Designing a minibinder against a DUF192 domain-containing protein

The surface this binder covers is built from loops, short helical stretches and parts of strands, with aromatic and aliphatic side chains lying among charged ones. It belongs to a DUF192 domain-containing protein from Chloroflexota, and the binder is an 88-residue, largely helical miniprotein. All structures and binding outcomes here are computer predictions, not measurements.

The target sequence, which may be one domain of the protein: MVRVGSLDFPVETAVKADDRIRGLSGRASLDAGTGMLFIFEKAERLRFWMREMEIPLDMVWISEDCRVVDVSENVPFPDPETSLEDLPRYAPESPAKYVLEINGGEAADLGLGVGDEVEFLNAIAGRFDC

The starting binder: GAYLPTAEEFKRLVKEDEEYKEELKALKGRVSLEEIAEVARRNPNISAEELAKRFVEKYGFDEKQAEFVRRLIEYYRETGSLEALYKR

Computed backbone of the complex, before any changes:
Amino acid sequence: MVRVGSLDFPVETAVKADDRIRGLSGRASLDAGTGMLFIFEKAERLRFWMREMEIPLDMVWISEDCRVVDVSENVPFPDPETSLEDLPRYAPESPAKYVLEINGGEAADLGLGVGDEVEFLNAIAGRFDC
Amino acid sequence: GAYLPTAEEFKRLVKEDEEYKEELKALKGRVSLEEIAEVARRNPNISAEELAKRFVEKYGFDEKQAEFVRRLIEYYRETGSLEALYKR
Repeated sequence: MVRVGSLDFPVETAVKADDRIRGLSGRASLDAGTGMLFIFEKAERLRFWMREMEIPLDMVWISEDCRVVDVSENVPFPDPETSLEDLPRYAPESPAKYVLEINGGEAADLGLGVGDEVEFLNAIAGRFDC
Repeated sequence: GAYLPTAEEFKRLVKEDEEYKEELKALKGRVSLEEIAEVARRNPNISAEELAKRFVEKYGFDEKQAEFVRRLIEYYRETGSLEALYKR
């Protein structure tokens, strides 16, 4: 469970390198109000792409201080014929240590934004730095 | 979406991550890193993705192996050498 401000998102976690590299690729859908939490060893200007995505996403970029530092809103999924070299890259304006991916448009609909405090709950409570 | 590692991060994974080490070891049993570098060098205008498909056709690689070859070709193109991945 990831809490962002007053909002709770049940999440799958991507902690291992292969899990982060796969991400949500190939998913036909993502249940409303759920997401994937990507967990990194240190804060960086991470690069993400929408490789093999079939749905739009919001990318919520979270600092090592457990605050939302950026949101890439309603990122479109690519034309399946687009080559990997031509896929757009997405990065936060400030270094991030975690990324929460949720359905495209949910951040705006729920009022989630830059500056919101982030807390890890339940199965991930106390396992990482939030 | 999905994470897109940098060349430096890929190098770190190949040297330190057990799954990456196993994948490199398995690949080296099938094809030399020198051949991969040579193919990339001789075909600068062909995408890493397309070159990896040629390795699938030539060696019968599965999707995981093909993806690893693609990432090796990208590493070569960003850095000019694969030597850092196996040299201490």

At the start, the binder's first five residues form a loop that runs along the target, making backbone hydrogen bonds with the target's Arg20, Leu24, Arg47, Trp49 and Glu101. The binder's helices add contacts near the target's Ala17, Asp18, Arg51, Leu84 and Glu85. Each trial makes one replacement in the best design so far, called the incumbent, and is judged against it.

Is L4D a help, a hindrance, or neither for predicted binding? A help, and this variant becomes the incumbent. In the binder's opening loop, Leu4 lies against the target's Arg47, Trp49 and Arg89. Asp4 keeps the backbone pairing with Arg47 and the packing against Arg47 and Trp49, while adding another hydrogen bond to Arg47 and salt bridges to both arginines. A negative side chain plausibly suits this positive patch better than a hydrocarbon does. Other contacts shift too: the binder's Arg12 and Lys64 pair with the target's Glu44 and Asp18, respectively, while the binder's Glu49 loses its hydrogen bond to the backbone of target Leu84.

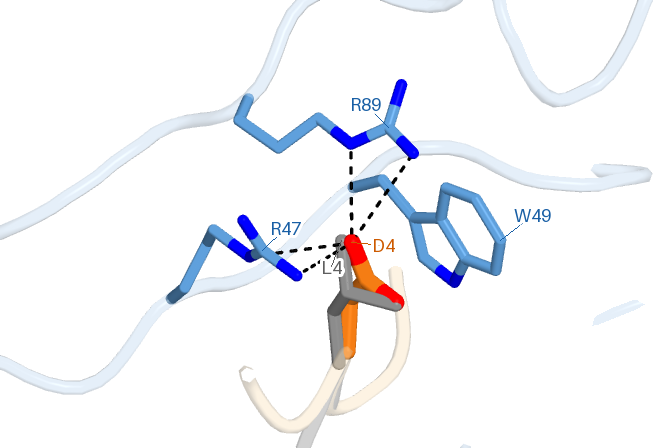
L4D beside the target's Arg47, Trp49 and Arg89, with the old side chain in gray, the new one in orange and target residues in blue. In every panel, a dashed line is a polar contact in that particular model; the text follows the consensus of the predictions, so the two can differ.

Is the Y3F variant a predicted improvement over the incumbent? No, it is on par, and Tyr3 stays. This binder loop residue rests against the target's Arg20, Phe40 and Phe48, and its backbone bonds to that of Arg20. Phenylalanine preserves all of this. The two side chains differ only by a hydroxyl group, which appears to contribute little here.

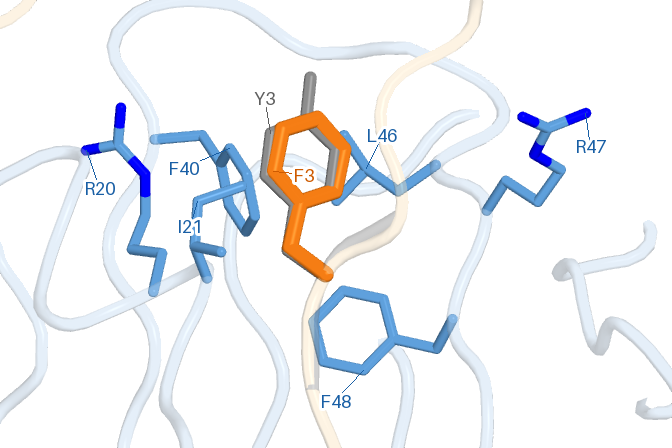
Y3F among the target's Arg20, Ile21, Phe40, Leu46, Arg47 and Phe48.

Rate G1F for predicted binding: does it help, hurt, or make no difference? It hurts, and the incumbent stands. At the very tip of the binder, Gly1 makes backbone hydrogen bonds with the target's Leu24 and Glu101. Phe1 gives these up, bonding instead to the target's Arg22, Ser25 and Arg51 and lying against Ile21, Trp49, Arg51 and Glu52. The binder's Ala2 finds new contacts as well, but its Pro5 comes away from target Ile21. The likely reading is that a large ring cannot fit where glycine sits, and the rearranged tip is a poorer match despite all it touches.

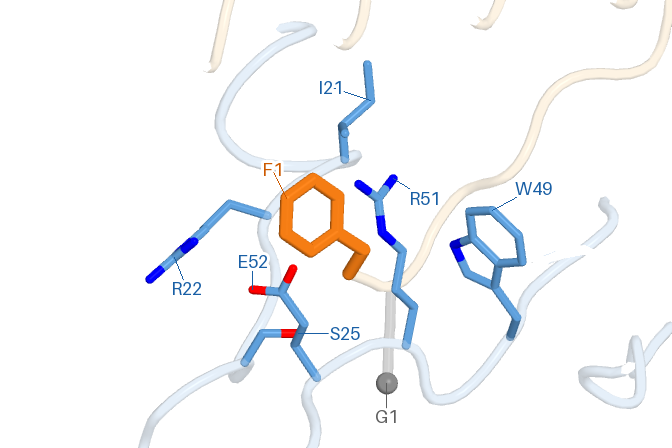
G1F with the target's Ile21, Arg22, Ser25, Trp49, Arg51 and Glu52, the old binder laid onto the new pose.

What is the verdict on E49I: a help, a hindrance, or neither? A large hindrance in the prediction, so Glu49 is kept. This residue in the binder's fourth helix touches the target's Leu84, and isoleucine does too. A hydrophobic partner for leucine might seem attractive, but it brings no new contact at this position. Farther off, the binder's Pro5 loses touch with target Ile21, and the binder's Asp17 comes near the like-charged target Glu41. The binder may be settling differently, though the local contacts do not explain so large a loss.

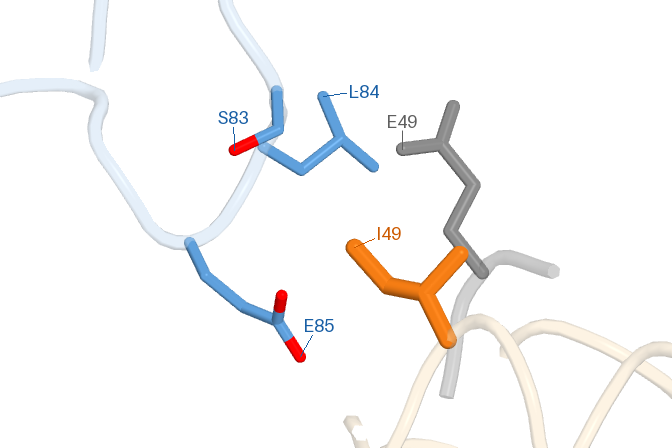
E49I near the target's Ser83, Leu84 and Glu85.

Does D4Y improve on the incumbent? No, it is a long step backward for predicted binding, and Asp4 remains. The binder's Tyr4 retains the backbone hydrogen bonds to target Arg47, lies against Arg47, Trp49 and Arg89, and hydrogen bonds to Arg89. What disappears is the salt bridging to the arginines. As with the original leucine, a larger neutral side chain seems a poor substitute for charge.

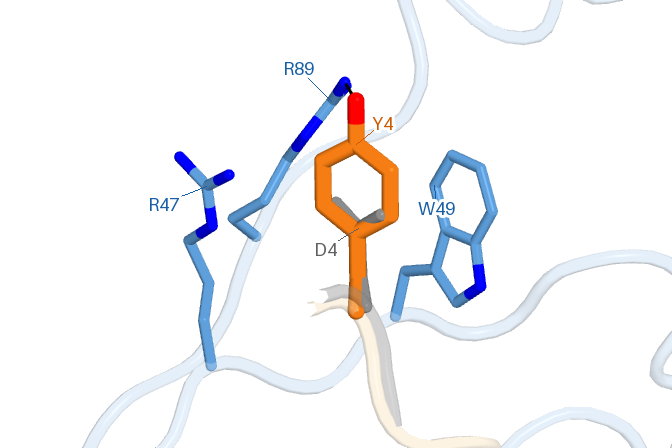
D4Y beside the target's Arg47, Trp49 and Arg89.

How does P5A rate: helpful, harmful, or neutral? Very harmful to predicted binding, and it is discarded. The binder's Pro5 sits against the target's Ile21 and makes a backbone hydrogen bond to Arg47. Alanine keeps the bond but no longer reaches Ile21. In the helix that follows, the binder's Arg12 loses its salt bridge to target Glu44 and approaches the positive target Arg20, which pairs with the binder's Glu9. Proline probably serves both as a hydrophobic contact and as a rigid link between loop and helix.

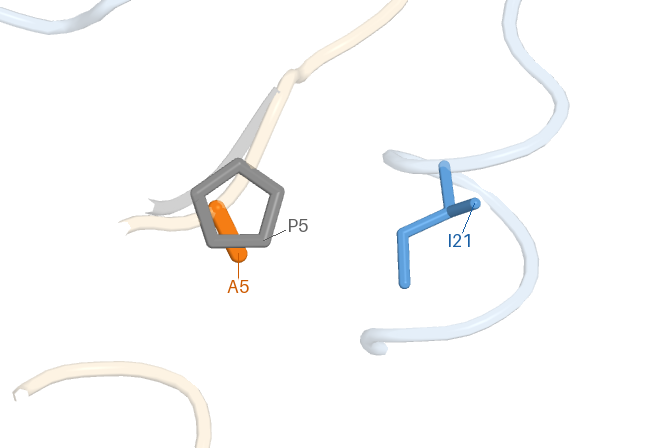
P5A next to the target's Ile21.

Would you expect Y3M to be a help, a hindrance, or neither? A hindrance, by the prediction, so the incumbent is unchanged. The binder's Met3 touches the same target residues as tyrosine, Arg20, Phe40 and Phe48, and keeps the backbone bond to Arg20. The binder's Thr6 even gains a contact with target Arg47. The partners alone therefore do not account for the loss. Since phenylalanine is tolerated, a reasonable inference is that a flat, rigid ring fills this aromatic site better than a flexible chain.

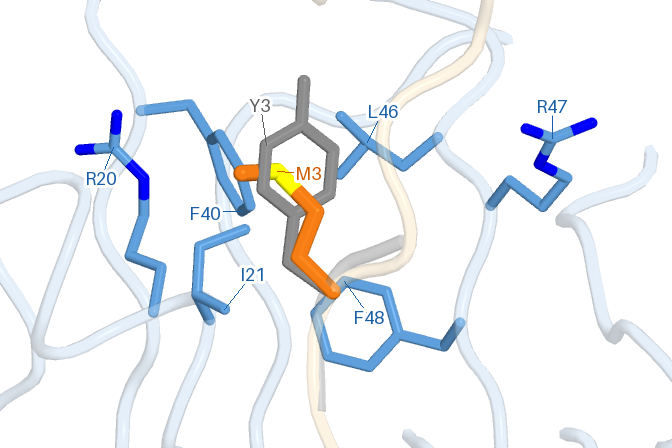
Y3M among the target's Arg20, Ile21, Phe40, Leu46, Arg47 and Phe48.

Is E19N an advance on the incumbent? No, predicted binding is about level, and Glu19 stays. In the binder's second helix, Glu19 lies against the target's Asp18, one negative charge beside another. Asparagine trades this for a hydrogen bond to Asp18, which looks favorable, but the neighboring binder Tyr20 loses its contact with target Ala17. The effects may cancel, or the repulsion may cost little to begin with.

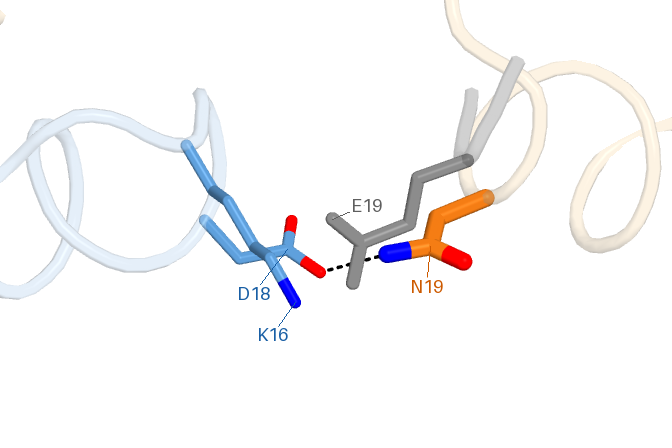
E19N near the target's Lys16 and Asp18.

Rate A2T: does it help, hurt, or leave things level? It hurts predicted binding and is not carried forward. The binder's Ala2 pairs its backbone with that of target Trp49. Threonine keeps this pairing, adds hydrogen bonds to Trp49 and the backbone of Ile21, and presses against Ile21 and Arg22. Its neighbors pay, however: binder Gly1 loses its bond to target Leu24, and binder Pro5 leaves Ile21. As with G1F, extra bulk near the tip seems to push the loop out of place.

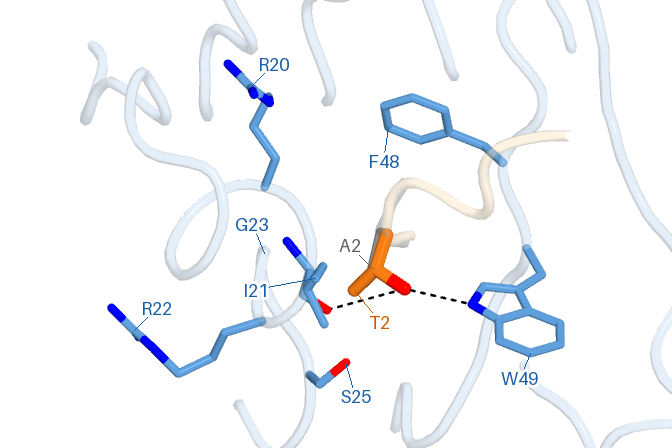
A2T with nearby target residues including Ile21, Arg22, Phe48 and Trp49.

What about L13W: a help, a hindrance, or neither? A severe hindrance to predicted binding, and the incumbent holds. Leu13, in the binder's first helix, only grazes the target's Ala17 and Arg20. Tryptophan makes fuller contact, with Ala17 and Ile21, and the binder's Tyr3 picks up target Leu46 and Arg47. Yet the binder's Pro5 is again parted from Ile21. The large ring may crowd the space between helix and target, disturbing the loop nearby.

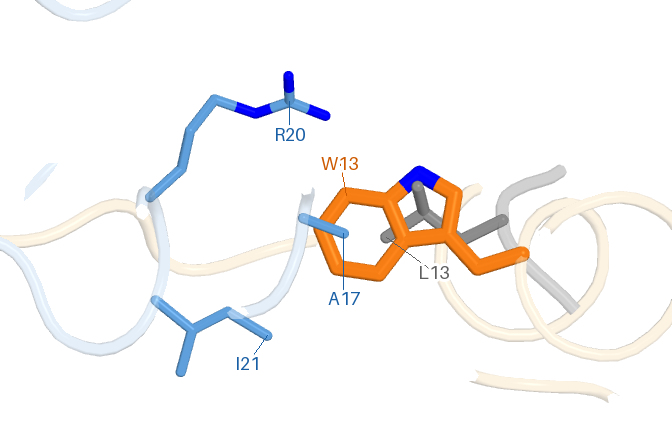
L13W facing the target's Ala17, Arg20 and Ile21.

Is the L13I variant an improvement over the incumbent? Yes, a predicted improvement, and it becomes the new incumbent, carrying Asp4 with it. Where leucine only brushes the target, the binder's Ile13 settles against Ala17. In the second helix, binder Glu19 gains a salt bridge to target Lys16, and binder Tyr20 both touches and hydrogen bonds to target Asp18, although binder Lys64 loses its salt bridge to Asp18. Isoleucine is the same size as leucine but branches closer to the backbone. Taken with the tryptophan result, this suggests that the site rewards a better shape over added volume.

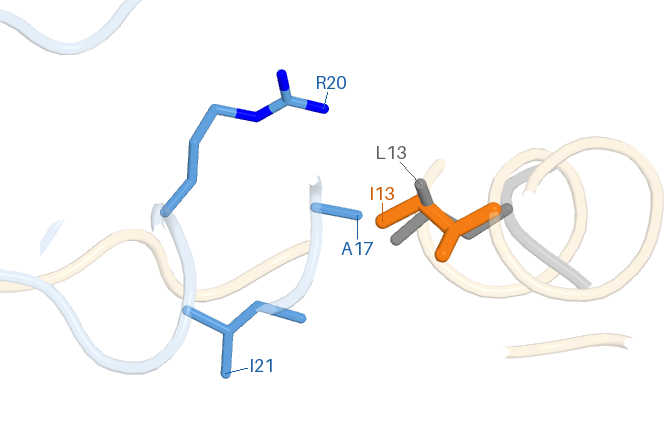
L13I facing the target's Ala17, Arg20 and Ile21.

With Ile13 in place, how does Y3F rate: helpful, harmful, or neutral? Neutral in the prediction, so tyrosine is retained. The binder's Tyr3 now touches the target's Ile21 as well as Arg20, Phe40 and Phe48, and phenylalanine matches these contacts and the backbone bond to Arg20. The same outcome in a second background strengthens the inference that the ring matters and the hydroxyl is optional.

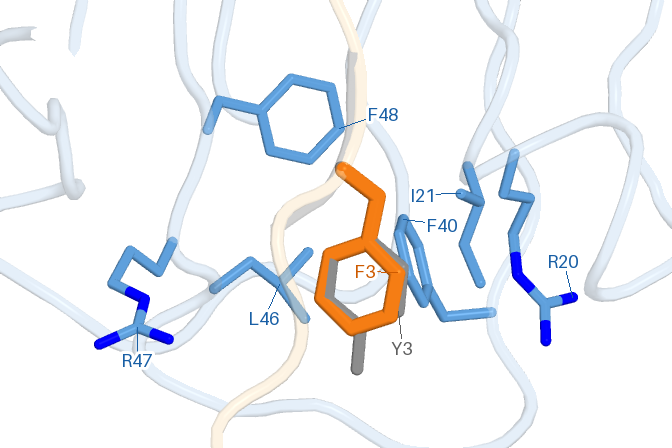
Y3F in the Ile13 design, among the target's Arg20, Ile21, Phe40, Leu46, Arg47 and Phe48.

Is D17Q a help, a hindrance, or neither for binding the target? A major predicted hindrance, and Asp17 stays. This residue sits in the loop after the binder's first helix and hardly reaches the target's Ala17. With glutamine there, the binder cannot be placed on the target with confidence, so its contacts cannot be read reliably. So slight an original contact does not explain the result. Aspartate often stabilizes turns and helix ends, and it may shape the binder here, but that is conjecture.

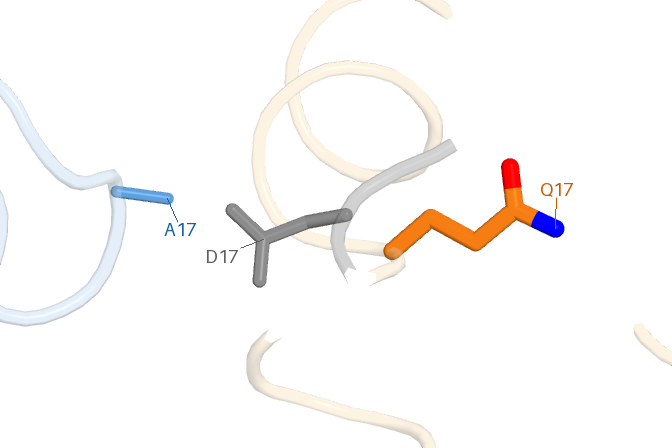
D17Q near the target's Ala17, with the variant laid onto the earlier design's pose.

Does the D4Q variant beat the incumbent? No, its predicted binding falls far behind, and it is dropped. The binder's Gln4 keeps the backbone bonds to target Arg47, still touches Trp49, and hydrogen bonds to both Arg47 and Arg89. It thus reaches the same partners as aspartate, but without salt bridges. Polarity alone appears insufficient, although glutamine's extra length could also play a part.

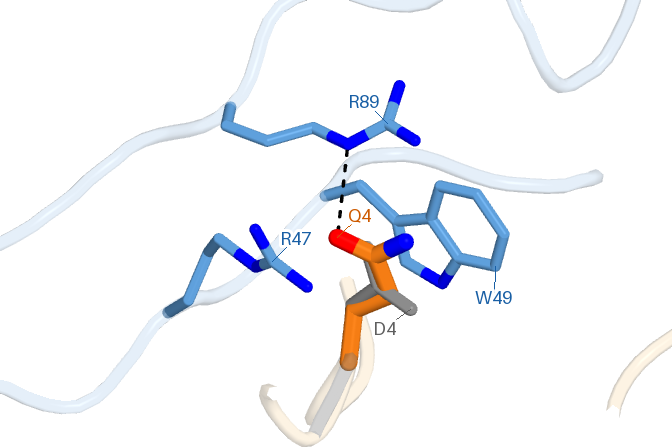
D4Q beside the target's Arg47, Trp49 and Arg89.

Rate E16Q: helps, hurts, or neutral? Neutral for predicted binding, leaving the incumbent as it is. Neither glutamate nor glutamine at this position in the binder's first helix makes a lasting contact with the target. That fits the lack of effect, though the adjacent Asp17 shows that having little contact does not guarantee tolerance.

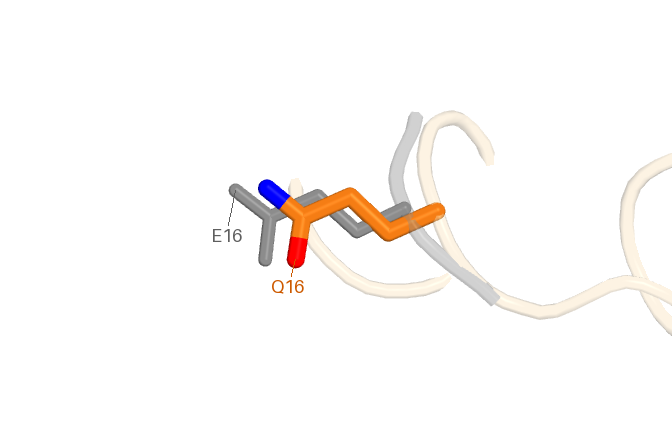
E16Q, with no target residue close enough to be drawn.

And the verdict on D4A: a help, a hindrance, or neither? A large predicted hindrance, so Asp4 is kept. The binder's Ala4 maintains the backbone bonds to target Arg47 and touches Phe48 and Trp49, but the salt bridges to Arg47 and Arg89 are gone. The binder's Glu49 also loses contact with target Leu84. Leucine, tyrosine, glutamine and alanine span a wide range of size and polarity, and all fall short of aspartate. Their shared lack of negative charge is the simplest explanation.

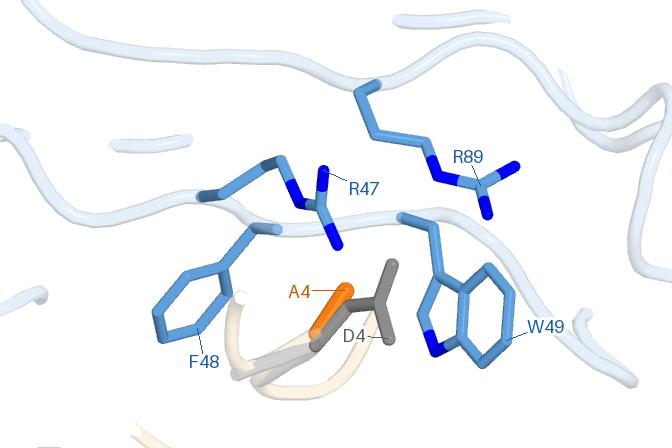
D4A beside the target's Arg47, Phe48, Trp49 and Arg89.

The best design overall carries L4D and L13I. Its modelled interface is confident, and it is predicted to bind far better than the starting design.

The final binder: GAYDPTAEEFKRIVKEDEEYKEELKALKGRVSLEEIAEVARRNPNISAEELAKRFVEKYGFDEKQAEFVRRLIEYYRETGSLEALYKR

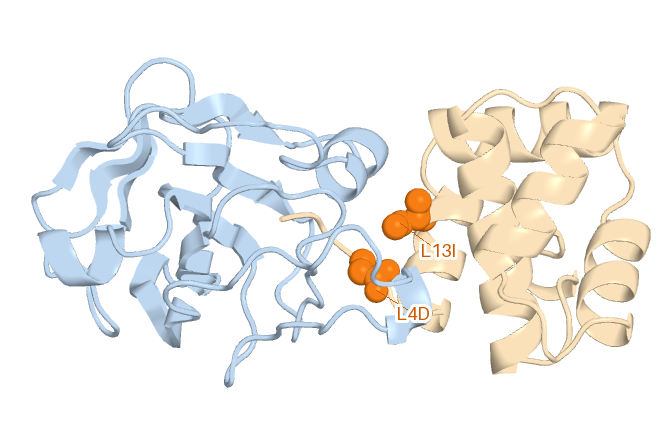
The whole final complex, with the target in pale blue, the binder in pale orange and the side chains that differ from the start as orange spheres.

For this target, the predictions favor a binder whose opening loop lies close along the surface, bonded through its backbone to the target's Arg20, Leu24, Arg47 and Trp49. Binder positions 1 and 2 do best small, as glycine and alanine. Position 3 calls for an aromatic ring, tyrosine or phenylalanine, against the target's Phe40 and Phe48. Position 4 calls for aspartate to meet the target's Arg47 and Arg89, and position 5 for proline against target Ile21. In the first helix, a compact isoleucine at position 13 suits the target's Ala17.

The predictions also favor leaving the binder's Asp17 and Glu49 alone, for reasons the contacts do not reveal, while Glu16 and Glu19 each tolerate the neutral amide tried there. They argue against bulk at the binder's tip or at position 13, a flexible chain at position 3, and a neutral residue at position 4. Extra contacts are no guarantee of better predicted binding, especially when they come at the cost of the loop's existing fit.